How does a binder hold a surface where greasy side chains lie right beside charged ones? That is the problem posed by this cupin 2 conserved barrel domain protein from Actinomycetes, whose strands present leucines and a phenylalanine among lysine, arginine and glutamate. The binder is a 113-residue nanobody. Every structure here is computed, and every verdict rests on a prediction about the interface, with no affinity measured.

The target sequence: MPTTPMKSLHELGQELVTRAHEASSGRAAATLNADHRSLKQLVLALRAGSALSEHENPGQATLQLLSGTATVSTAEMTWHGSAGDYLVIPDRKHDLRAVSDAVVMLTFVKDANRPEPPAAADLRSDT

The starting nanobody: DVQLQASGGGSVQAGGSLRLSCVASQNLSDLFGIGWYRQVPGSQRERVALIFFDLIFLAGSVEGRFTISRDNAKNSIYLQMNNLKPEDSAVYYCRATYRSPYWGQGTQVTVSS

In silico complex, binder last:
């Protein structure tokens, strides 16, 4: 197979916004990296007022806001973002809500932990 | 509200296979987080498999043995479980998210040594 071509996230985002307005859910997504290995990425468009509510973090995750304005909320905090903003998503339940039509890139690193030998006989209670 | 009905549990010998099914009352394309959880009495439910949009996430303990899939035409989500082990014994629940999470009724899987 040939190499993966360069992709415009701007053009993809505009297409996804159109699809989000046509969808009953108010959202549309495209997978950039769906490899069953550690790194996974998608681009998600939400029409204004739409949300991804109360979802689990599948692992370490980041959000890059590519266009528009949106909020990310947990029980304790709300972050407001605009295009160009970046957030390491907290490891807890959270909501993503579009304030305007918004496009985000979500990146997940599936936990690729390999067991360490018992030399890490861990005395810590935090983890 | 989304209603989810899980089935396909049963008893098998270690090394065997089972396929769980979950039928949703709402079009799967409107759901963004669809997955399987399992629970042993006295423990919290643990996520086994998740489809998030088109991304698939599997728990490390089942990777290489379990496969999650969906059939949008049948509004169905499947968990294919191969090379089953006694520690896979649990009640399995399907879960889906539209605006909030919805849970199916559990289906028991029992793996004997």
């Amino acid at each position: 197979m040939p190499t993966t071509p360069m992709k415009s996230l701007h053009e993809l985002g505009q297409e996804l916004v159109t699809r989000a307005h046509e969808a009953s859910s108010g959202r549309a997504a495209a997978t950039l990296n769906a490899d069953h290995r550690s790194l996974k990425q998608l681009v998600l468009a939400l029409r204004a007022g739409s949300a991804l509510s109360e979802h689990e973090n599948p692992g370490q995750a980041t959000l890059q806001l590519l266009s528009g304005t949106a909020t990310v909320s947990t029980a304790e905090m709300t972050w407001h973002g605009s295009a160009g903003d970046y957030l390491v998503i907290p490891d807890r339940k959270h909501d993503l809500r579009a304030v305007s039509d918004a496009v985000v890139m979500l990146t997940f690193v599936k936990d690729a932990n390999r067991p360490e030998p018992p030399a890490a006989a861990d005395l810590r209670s935090d983890t | 509200d989304v209603q989810l009905q899980a089935s396909g549990g049963g008893s098998v010998q270690a090394g065997g296979s089972l396929r769980l099914s979950c039928v949703a009352s709402q079009n799967l394309s409107d759901l963004f987080g669809i997955g399987w959880y399992r629970q042993v009495p006295g423990s919290q439910r643990e996520r086994v498999a998740l489809i998030f949009f088109d991304l698939i996430f599997l728990a490390g303990s089942v990777e290489g043995r379990f496969t999650i899939s969906r059939d949008n035409a049948k509004n169905s989500i499947y968990l294919q479980m191969n090379n089953l082990k006694p520690e896979d014994s649990a009640v399995y629940y399907c879960r889906a998210t539209y605006r909030s999470p919805y849970w199916g009724q559990g289906t028991q899987v029992t793996v004997s040594s």

Residues are numbered sequentially along each chain, without an antibody numbering scheme. Each design is made from and compared with the parent sequence, the best one so far. Mutations always refer to the binder.

Would D30W + R95M strengthen the predicted grip on the target? No, it weakens it greatly, and no reliable bound arrangement emerges. In CDR1, the binder's Asp30 hydrogen-bonds to target Ser24 and, through a backbone bond, to Arg27, while Arg95 in CDR3 only grazes target Glu54. A bulky indole may not suit that polar spot, though the two mutations cannot be separated.

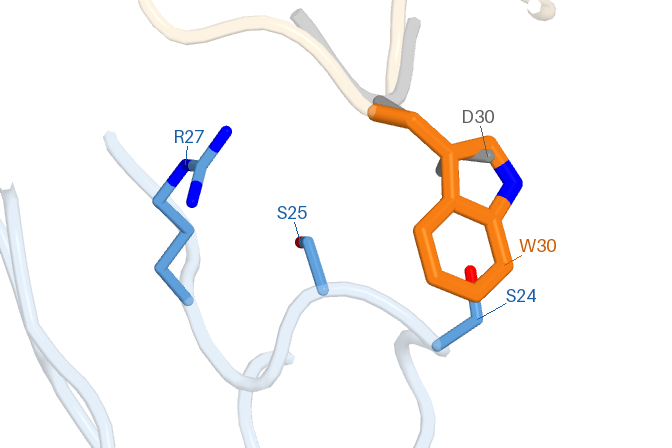
D30W, laid onto the parent's pose near target Ser24, Ser25 and Arg27, with the old side chain gray, the new one orange and target residues blue. In every panel, a dashed line is a polar contact in that particular model; only those that persist from model to model count as bonds in the text.

Does the F32G + F52R variant lose predicted affinity? Yes, a great deal, and its placement becomes uncertain. The binder's Phe32 rests against target Arg27, Leu52 and His55, and its Phe52, in CDR2, against Leu42, His55, Leu106 and Phe108. Removing one ring and putting a charge in place of the other probably strips away much of the hydrophobic contact.

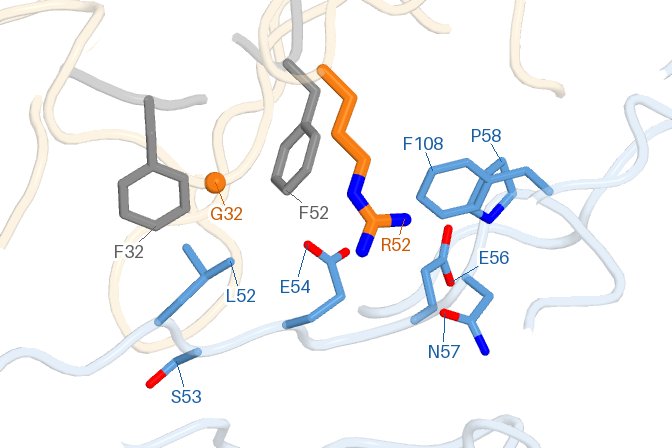
F32G + F52R, with target Leu52, Glu54, Glu56, Pro58 and Phe108.

Is L31Y + F57Y predicted to be beneficial, detrimental or neutral? Detrimental. Binder position 31 skims target Arg27 either way. The binder's Phe57 lies against target Lys40, Pro58 and Phe108, whereas Tyr57 touches Pro58 and Lys110, suggesting that the hydroxyl draws the ring away from its aromatic partner. Binder Arg99 gains a hydrogen bond to the target's Ser24 backbone, but Asp30 loses its bond to that serine.

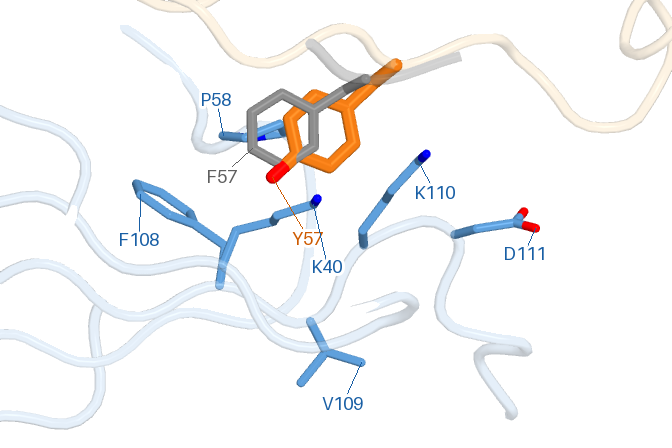
F57Y, with target Lys40, Pro58, Phe108 and Lys110.

If D30N + R99K were made, would it be expected to lose grip? No, its modelled grip stays about the same, and the parent sequence is kept. The binder's Asn30 reproduces both of aspartate's hydrogen bonds to target Ser24 and Arg27, so shape appears to matter more than charge here. Lys99, like arginine, merely brushes target Ser53.

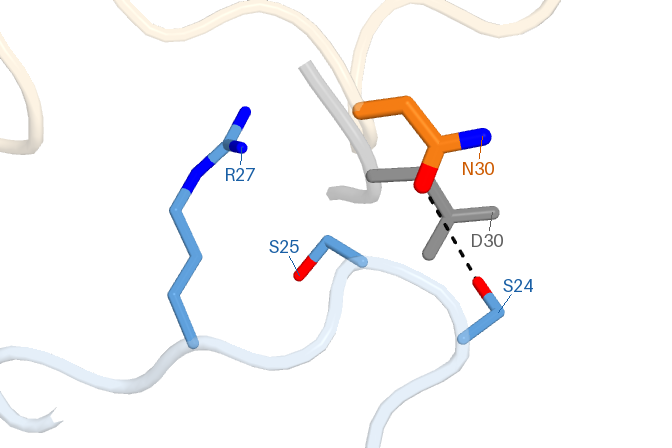
D30N, with target Ser24, Ser25 and Arg27.

Would D54G + L55I + F57R tighten the computed hold? No, it loosens it severely, leaving no trustworthy model of the complex. The binder's Asp54 hardly meets target Thr31, but its Leu55 nestles among Thr31, Ala34, Lys40, Leu42 and Phe108. Branching nearer the backbone may spoil that fit, and Arg57 could bring a positive charge close to target Lys40. Added flexibility from glycine is another possible cause.

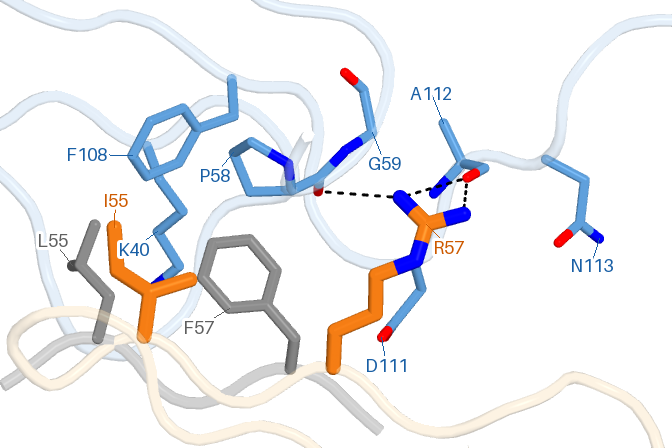
L55I + F57R, with target Lys40, Pro58 and Phe108.

Does L31R + F53Y + I56L cost predicted affinity? Yes, the loss is large, with no dependable binding pose. In the parent sequence, Phe53 covers target Arg27, Ala29, Leu42, Leu44 and Leu52, Ile56 makes a backbone hydrogen bond with target Lys40, and Leu31 lightly touches target Arg27. Arg31 might be repelled by that arginine, but the contacts identify no single cause.

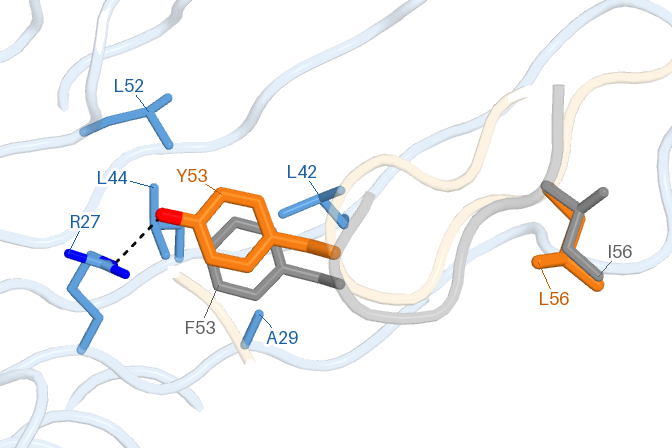
F53Y + I56L, with target Arg27, Ala29, Leu42, Leu44 and Leu52.

Which describes the prediction for L58I + Y98K: beneficial, detrimental or neutral? Neutral, so the parent sequence stands. The binder's Leu58 has a backbone hydrogen bond with target Lys110, which dwindles to a faint contact with isoleucine. Lys98 gives up tyrosine's marginal touch on target Arg27. Neither contact seems essential.

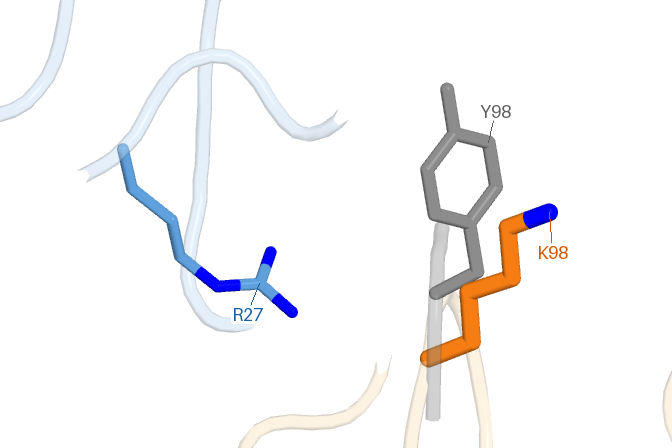
Y98K, with target Arg27.

Would an L50D + L55Y variant lose grip in the model? Yes, its predicted grip loosens. Asp50 abandons the binder's leucine contact with target Pro58. Tyr55 keeps target Thr31 and Lys40 but loses Ala34, Leu42 and Phe108, as though the ring were too large to settle in. Neighbouring contacts go too: binder Arg47 no longer leans on target Pro58, Phe57 leaves Phe108, and Ile56 loses its backbone bond to Lys40.

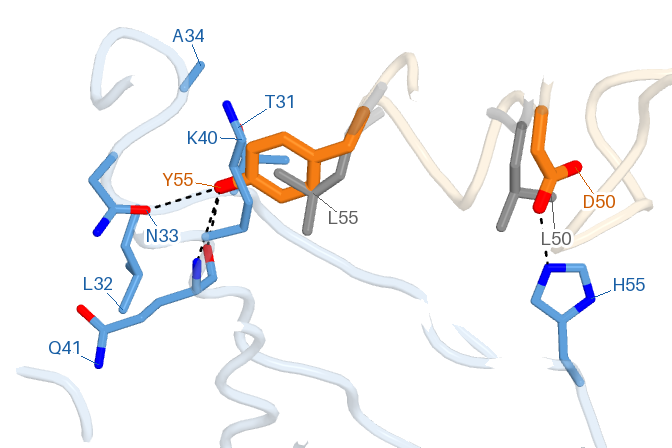
L50D + L55Y, with target Thr31, Ala34, Lys40 and His55.

Would D54E + T97I + R99K strengthen predicted binding? Yes, greatly, and this design becomes the parent sequence. The binder's Thr97 only skirts target Ser53 and Glu54, whereas Ile97 presses against His55, plausibly adding nonpolar cover to the histidine ring. Binder Glu54 still just grazes target Thr31, and Lys99 shifts its light touch from target Ser53 to Glu54. Ile97 is the clearest structural change, but it is not tested alone.

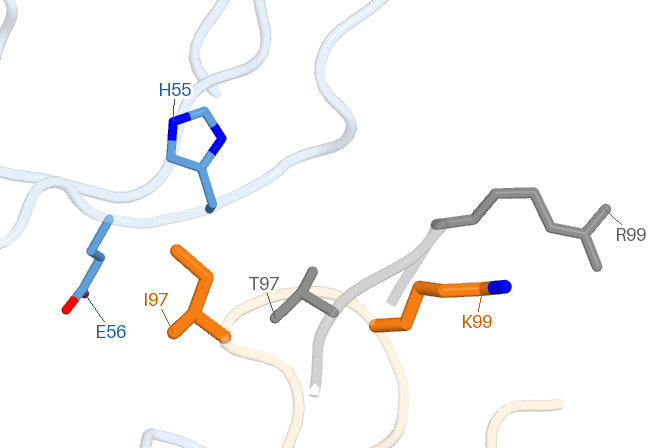
T97I + R99K, with the old binder laid onto the new pose beside target His55 and Glu56.

Does the L55H + L58Q variant give up computed affinity? Yes, heavily, and it cannot be placed on the target with confidence. Histidine puts a polar ring where the binder's Leu55 meets target Ala34, Leu42 and Phe108. Since the backbone bond from binder position 58 to target Lys110 was lost earlier at little cost, His55 is the likelier cause.

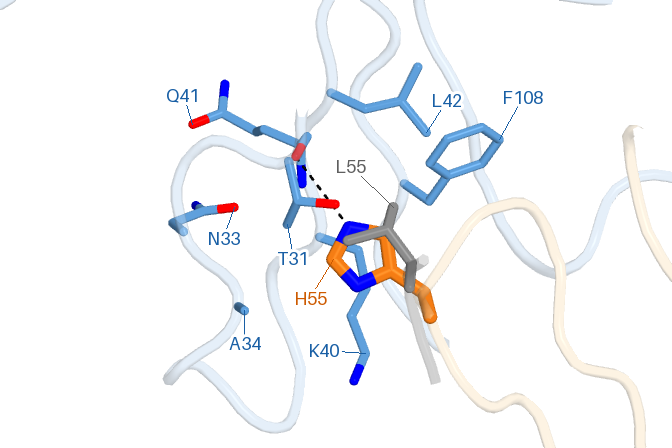
L55H, with target Thr31, Ala34, Lys40, Leu42 and Phe108.

Is D30E + I97A expected to be beneficial, detrimental or neutral? Strongly detrimental. The binder's Glu30 keeps the backbone bond with target Arg27 but loses the bond to Ser24, perhaps by overreaching. Ala97 no longer reaches target His55. The binder shifts, and a new contact between its Pro101 and target Glu54 does not compensate.

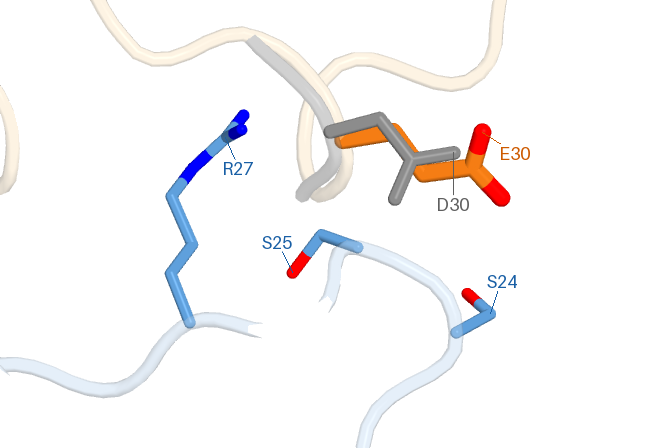
D30E, with target Ser24, Ser25 and Arg27.

If F53Y + L55T + I97N were made, would its modelled grip slip? Yes, by a wide margin. The binder's Tyr53 retains only target Ala29 and Leu42, and Thr55 only Lys40 and Phe108. Asn97 trades packing on target His55 for a hydrogen bond to the Ser53 backbone. As the binder moves, Ile56 switches its backbone bond from target Lys40 to Lys110, and binder Glu63 loses its salt bridge to Lys110. Making these hydrophobic positions more polar all at once probably costs more than the new contacts repay.

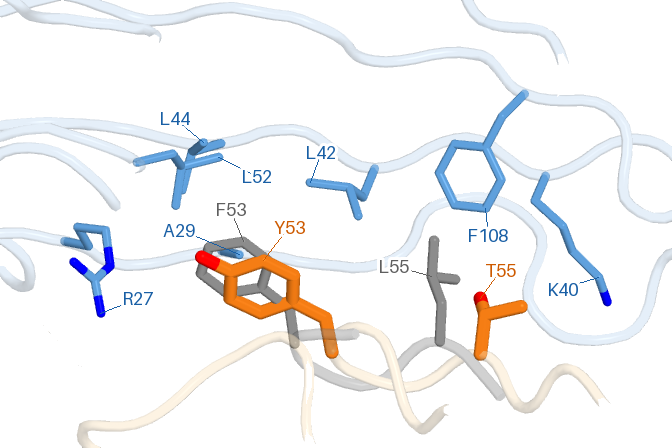
F53Y + L55T, with target Ala29, Lys40, Leu42, Leu44, Leu52 and Phe108.

Would L31F + L55Q improve the predicted grip? No, it weakens it sharply. The binder's Phe31 remains at the fringe of target Arg27. Gln55 finds a hydrogen bond to the target's Gln41 backbone but lets go of Ala34, Leu42 and Phe108, apparently a poor exchange. The bonds from binder Asp30 to target Ser24 and from Ile56 to Lys40 also disappear.

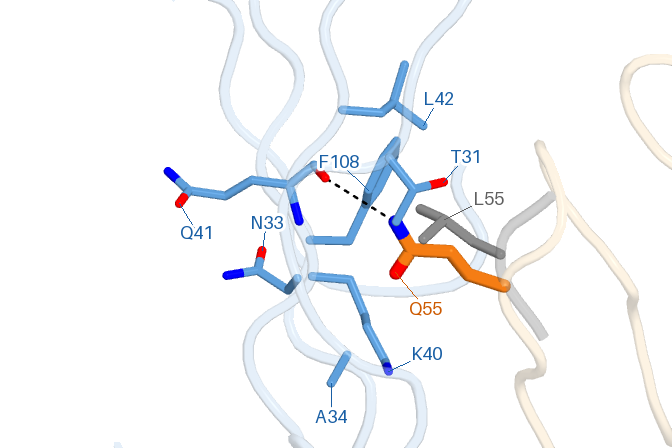
L55Q, with target Thr31, Ala34, Lys40, Gln41, Leu42 and Phe108.

Does D30Y + L31I lose modelled affinity? Yes, substantially, and no convincing pose is found. The binder's Leu31 contributes little direct contact, while Asp30 bonds with target Ser24 and Arg27. As with tryptophan, a large ring at position 30 may not fit this turn, although an effect of Ile31 is not excluded.

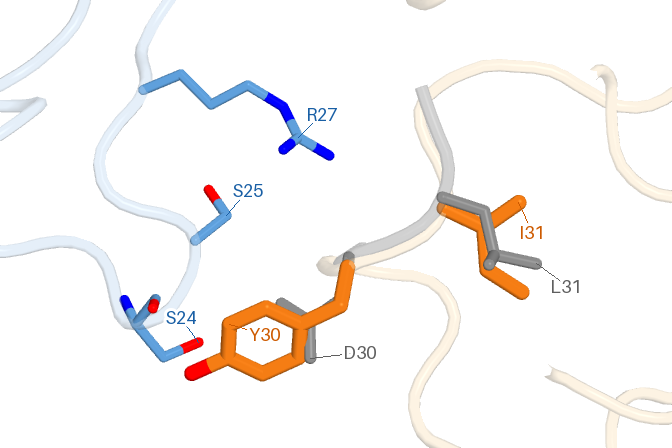
D30Y + L31I, laid onto the parent's pose near target Ser24, Ser25 and Arg27.

Does L31A + Y98E come out beneficial, detrimental or neutral in the prediction? Beneficial, and both mutations pass into the parent sequence. The binder's Ala31 skims target Arg27 just as leucine does. Glu98 replaces tyrosine's packing on target Ser53 with light contacts to Ser53, Glu54 and His55, and binder Lys99 gains a backbone-to-backbone hydrogen bond with target Glu54. That bond may help, but the side-chain contacts do not explain the gain.

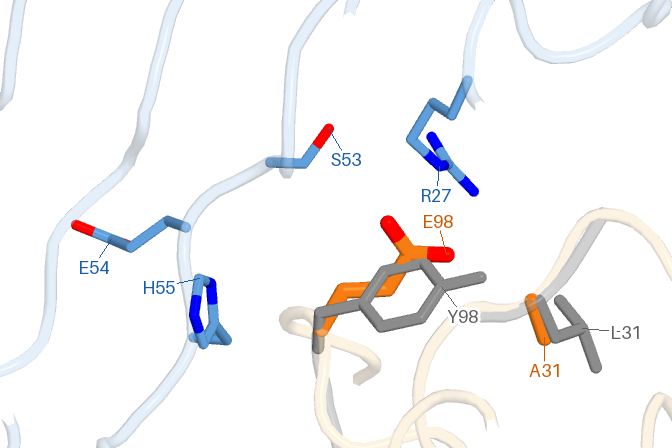
L31A + Y98E, with target Arg27, Ser53, Glu54 and His55.

Would a D30N + I34L variant be predicted to lose its hold? No, its grip is essentially unchanged, and neither mutation is retained. The binder's Asn30 again preserves the bonds to target Ser24 and Arg27, now also resting on Ser25. Binder position 34 has no lasting target contact with either side chain.

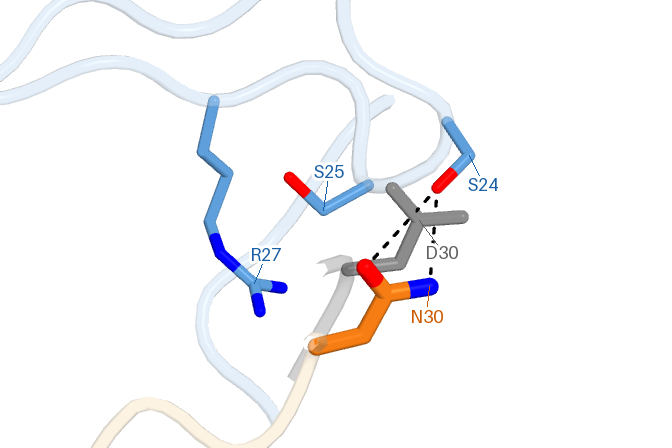
D30N, with target Ser24, Ser25 and Arg27.

Would G33L + P101D strengthen the computed grip? Yes, and this design becomes the parent sequence. Unlike glycine, the binder's Leu33 just reaches target His55 and Glu56, while position 101 has no stable contact before or after. The binder resettles: Arg95 forms a salt bridge with target Glu56, Phe52 gains Leu106 and Asp30 gains Ser25, though Lys99 loses its backbone bond to target Glu54. The benefit therefore seems indirect.

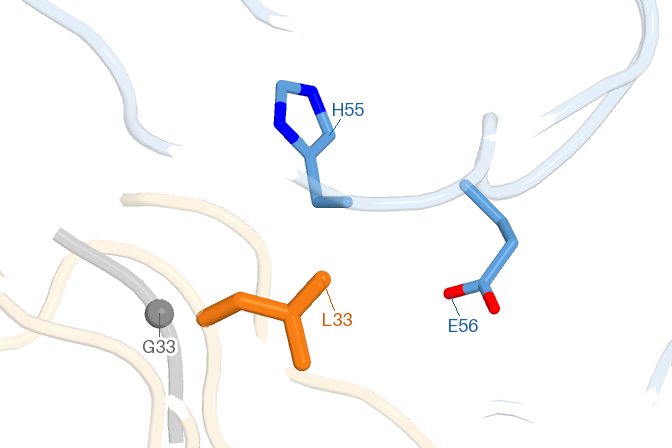
G33L, with target His55 and Glu56.

Does the F52Y + F53Y variant lose predicted affinity? No, it is roughly preserved, and the parent sequence stays. Both binder rings keep their packing, while Tyr52 adds a hydrogen bond to target His55 and Tyr53 one to Arg27. These bonds may only repay the cost of taking the hydroxyls out of water. Tyr53 is tolerated here, so it cannot simply be blamed for the earlier losses.

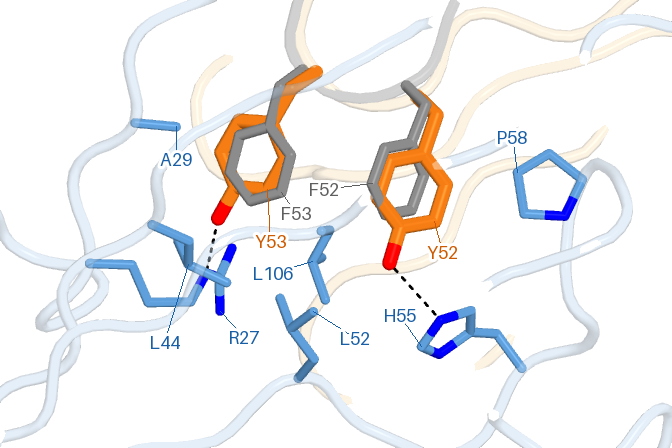
F52Y + F53Y, with target Arg27, Ala29, Leu44, Leu52, His55 and Leu106.

Is the predicted effect of F53V + E54L + I56Q beneficial, detrimental or neutral? Neutral, and the mutations are not adopted. The binder's Val53 keeps only target Leu42, but Leu54 exchanges glutamate's hydrogen bond to target Thr31 for packing on Ala29, Ala30 and Thr31, possibly offsetting the smaller side chain next door. Gln56 keeps the bond to target Lys40, as a backbone interaction allows.

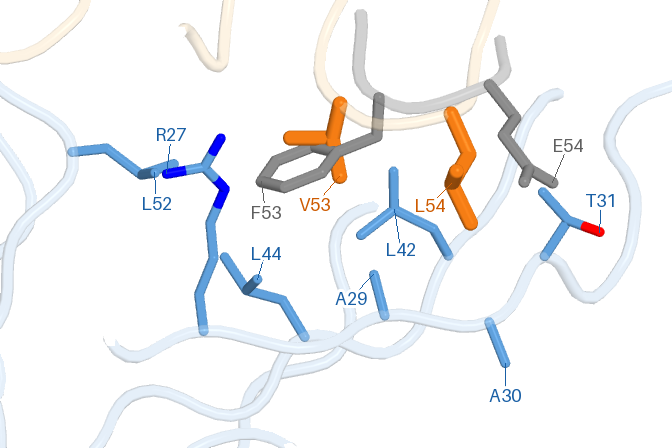
F53V + E54L, with target Ala29, Ala30, Thr31, Leu42, Leu44 and Leu52.

The best design overall carries L31A + G33L + D54E + T97I + Y98E + R99K + P101D. Its modelled interface is confident, and it is predicted to bind far better than the starting nanobody.

Its sequence: DVQLQASGGGSVQAGGSLRLSCVASQNLSDAFLIGWYRQVPGSQRERVALIFFELIFLAGSVEGRFTISRDNAKNSIYLQMNNLKPEDSAVYYCRAIEKSDYWGQGTQVTVSS

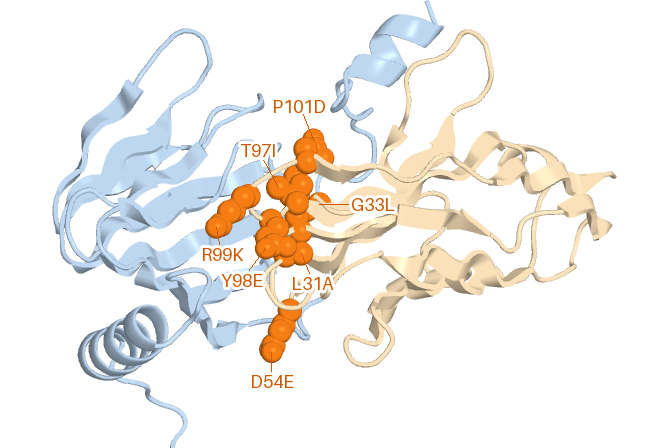
The final complex, with the target pale blue, the binder pale orange and side chains that differ from the start as orange spheres.

What, then, does this target want? The predictions favor a hydrophobic CDR2 spread over target Leu42, Leu44, Leu106, Phe108 and Pro58, with an aromatic ring at binder position 52, leucine at 55 and phenylalanine at 57. Position 53 is more forgiving, accepting tyrosine or valine alongside certain neighbouring mutations. Binder Phe32 and Ile97 add nonpolar contact with target His55.

Around this core, the predictions favor a short hydrogen-bonding side chain, aspartate or asparagine, at binder position 30 for target Ser24, and a small residue at 31. The best design also keeps a backbone bond from binder position 56 to target Lys40, and salt bridges from binder Arg95, Glu63 and Arg47 to target Glu56, Lys110 and Glu116, respectively.

They argue against replacing binder Leu55, lengthening the side chain at 30, putting arginine at 52 or 57, or making 97 small or polar. Because mutations always come in groups, these are patterns across designs and remain uncertain for any single one. In these models, a new hydrogen bond seldom makes up for lost hydrophobic packing.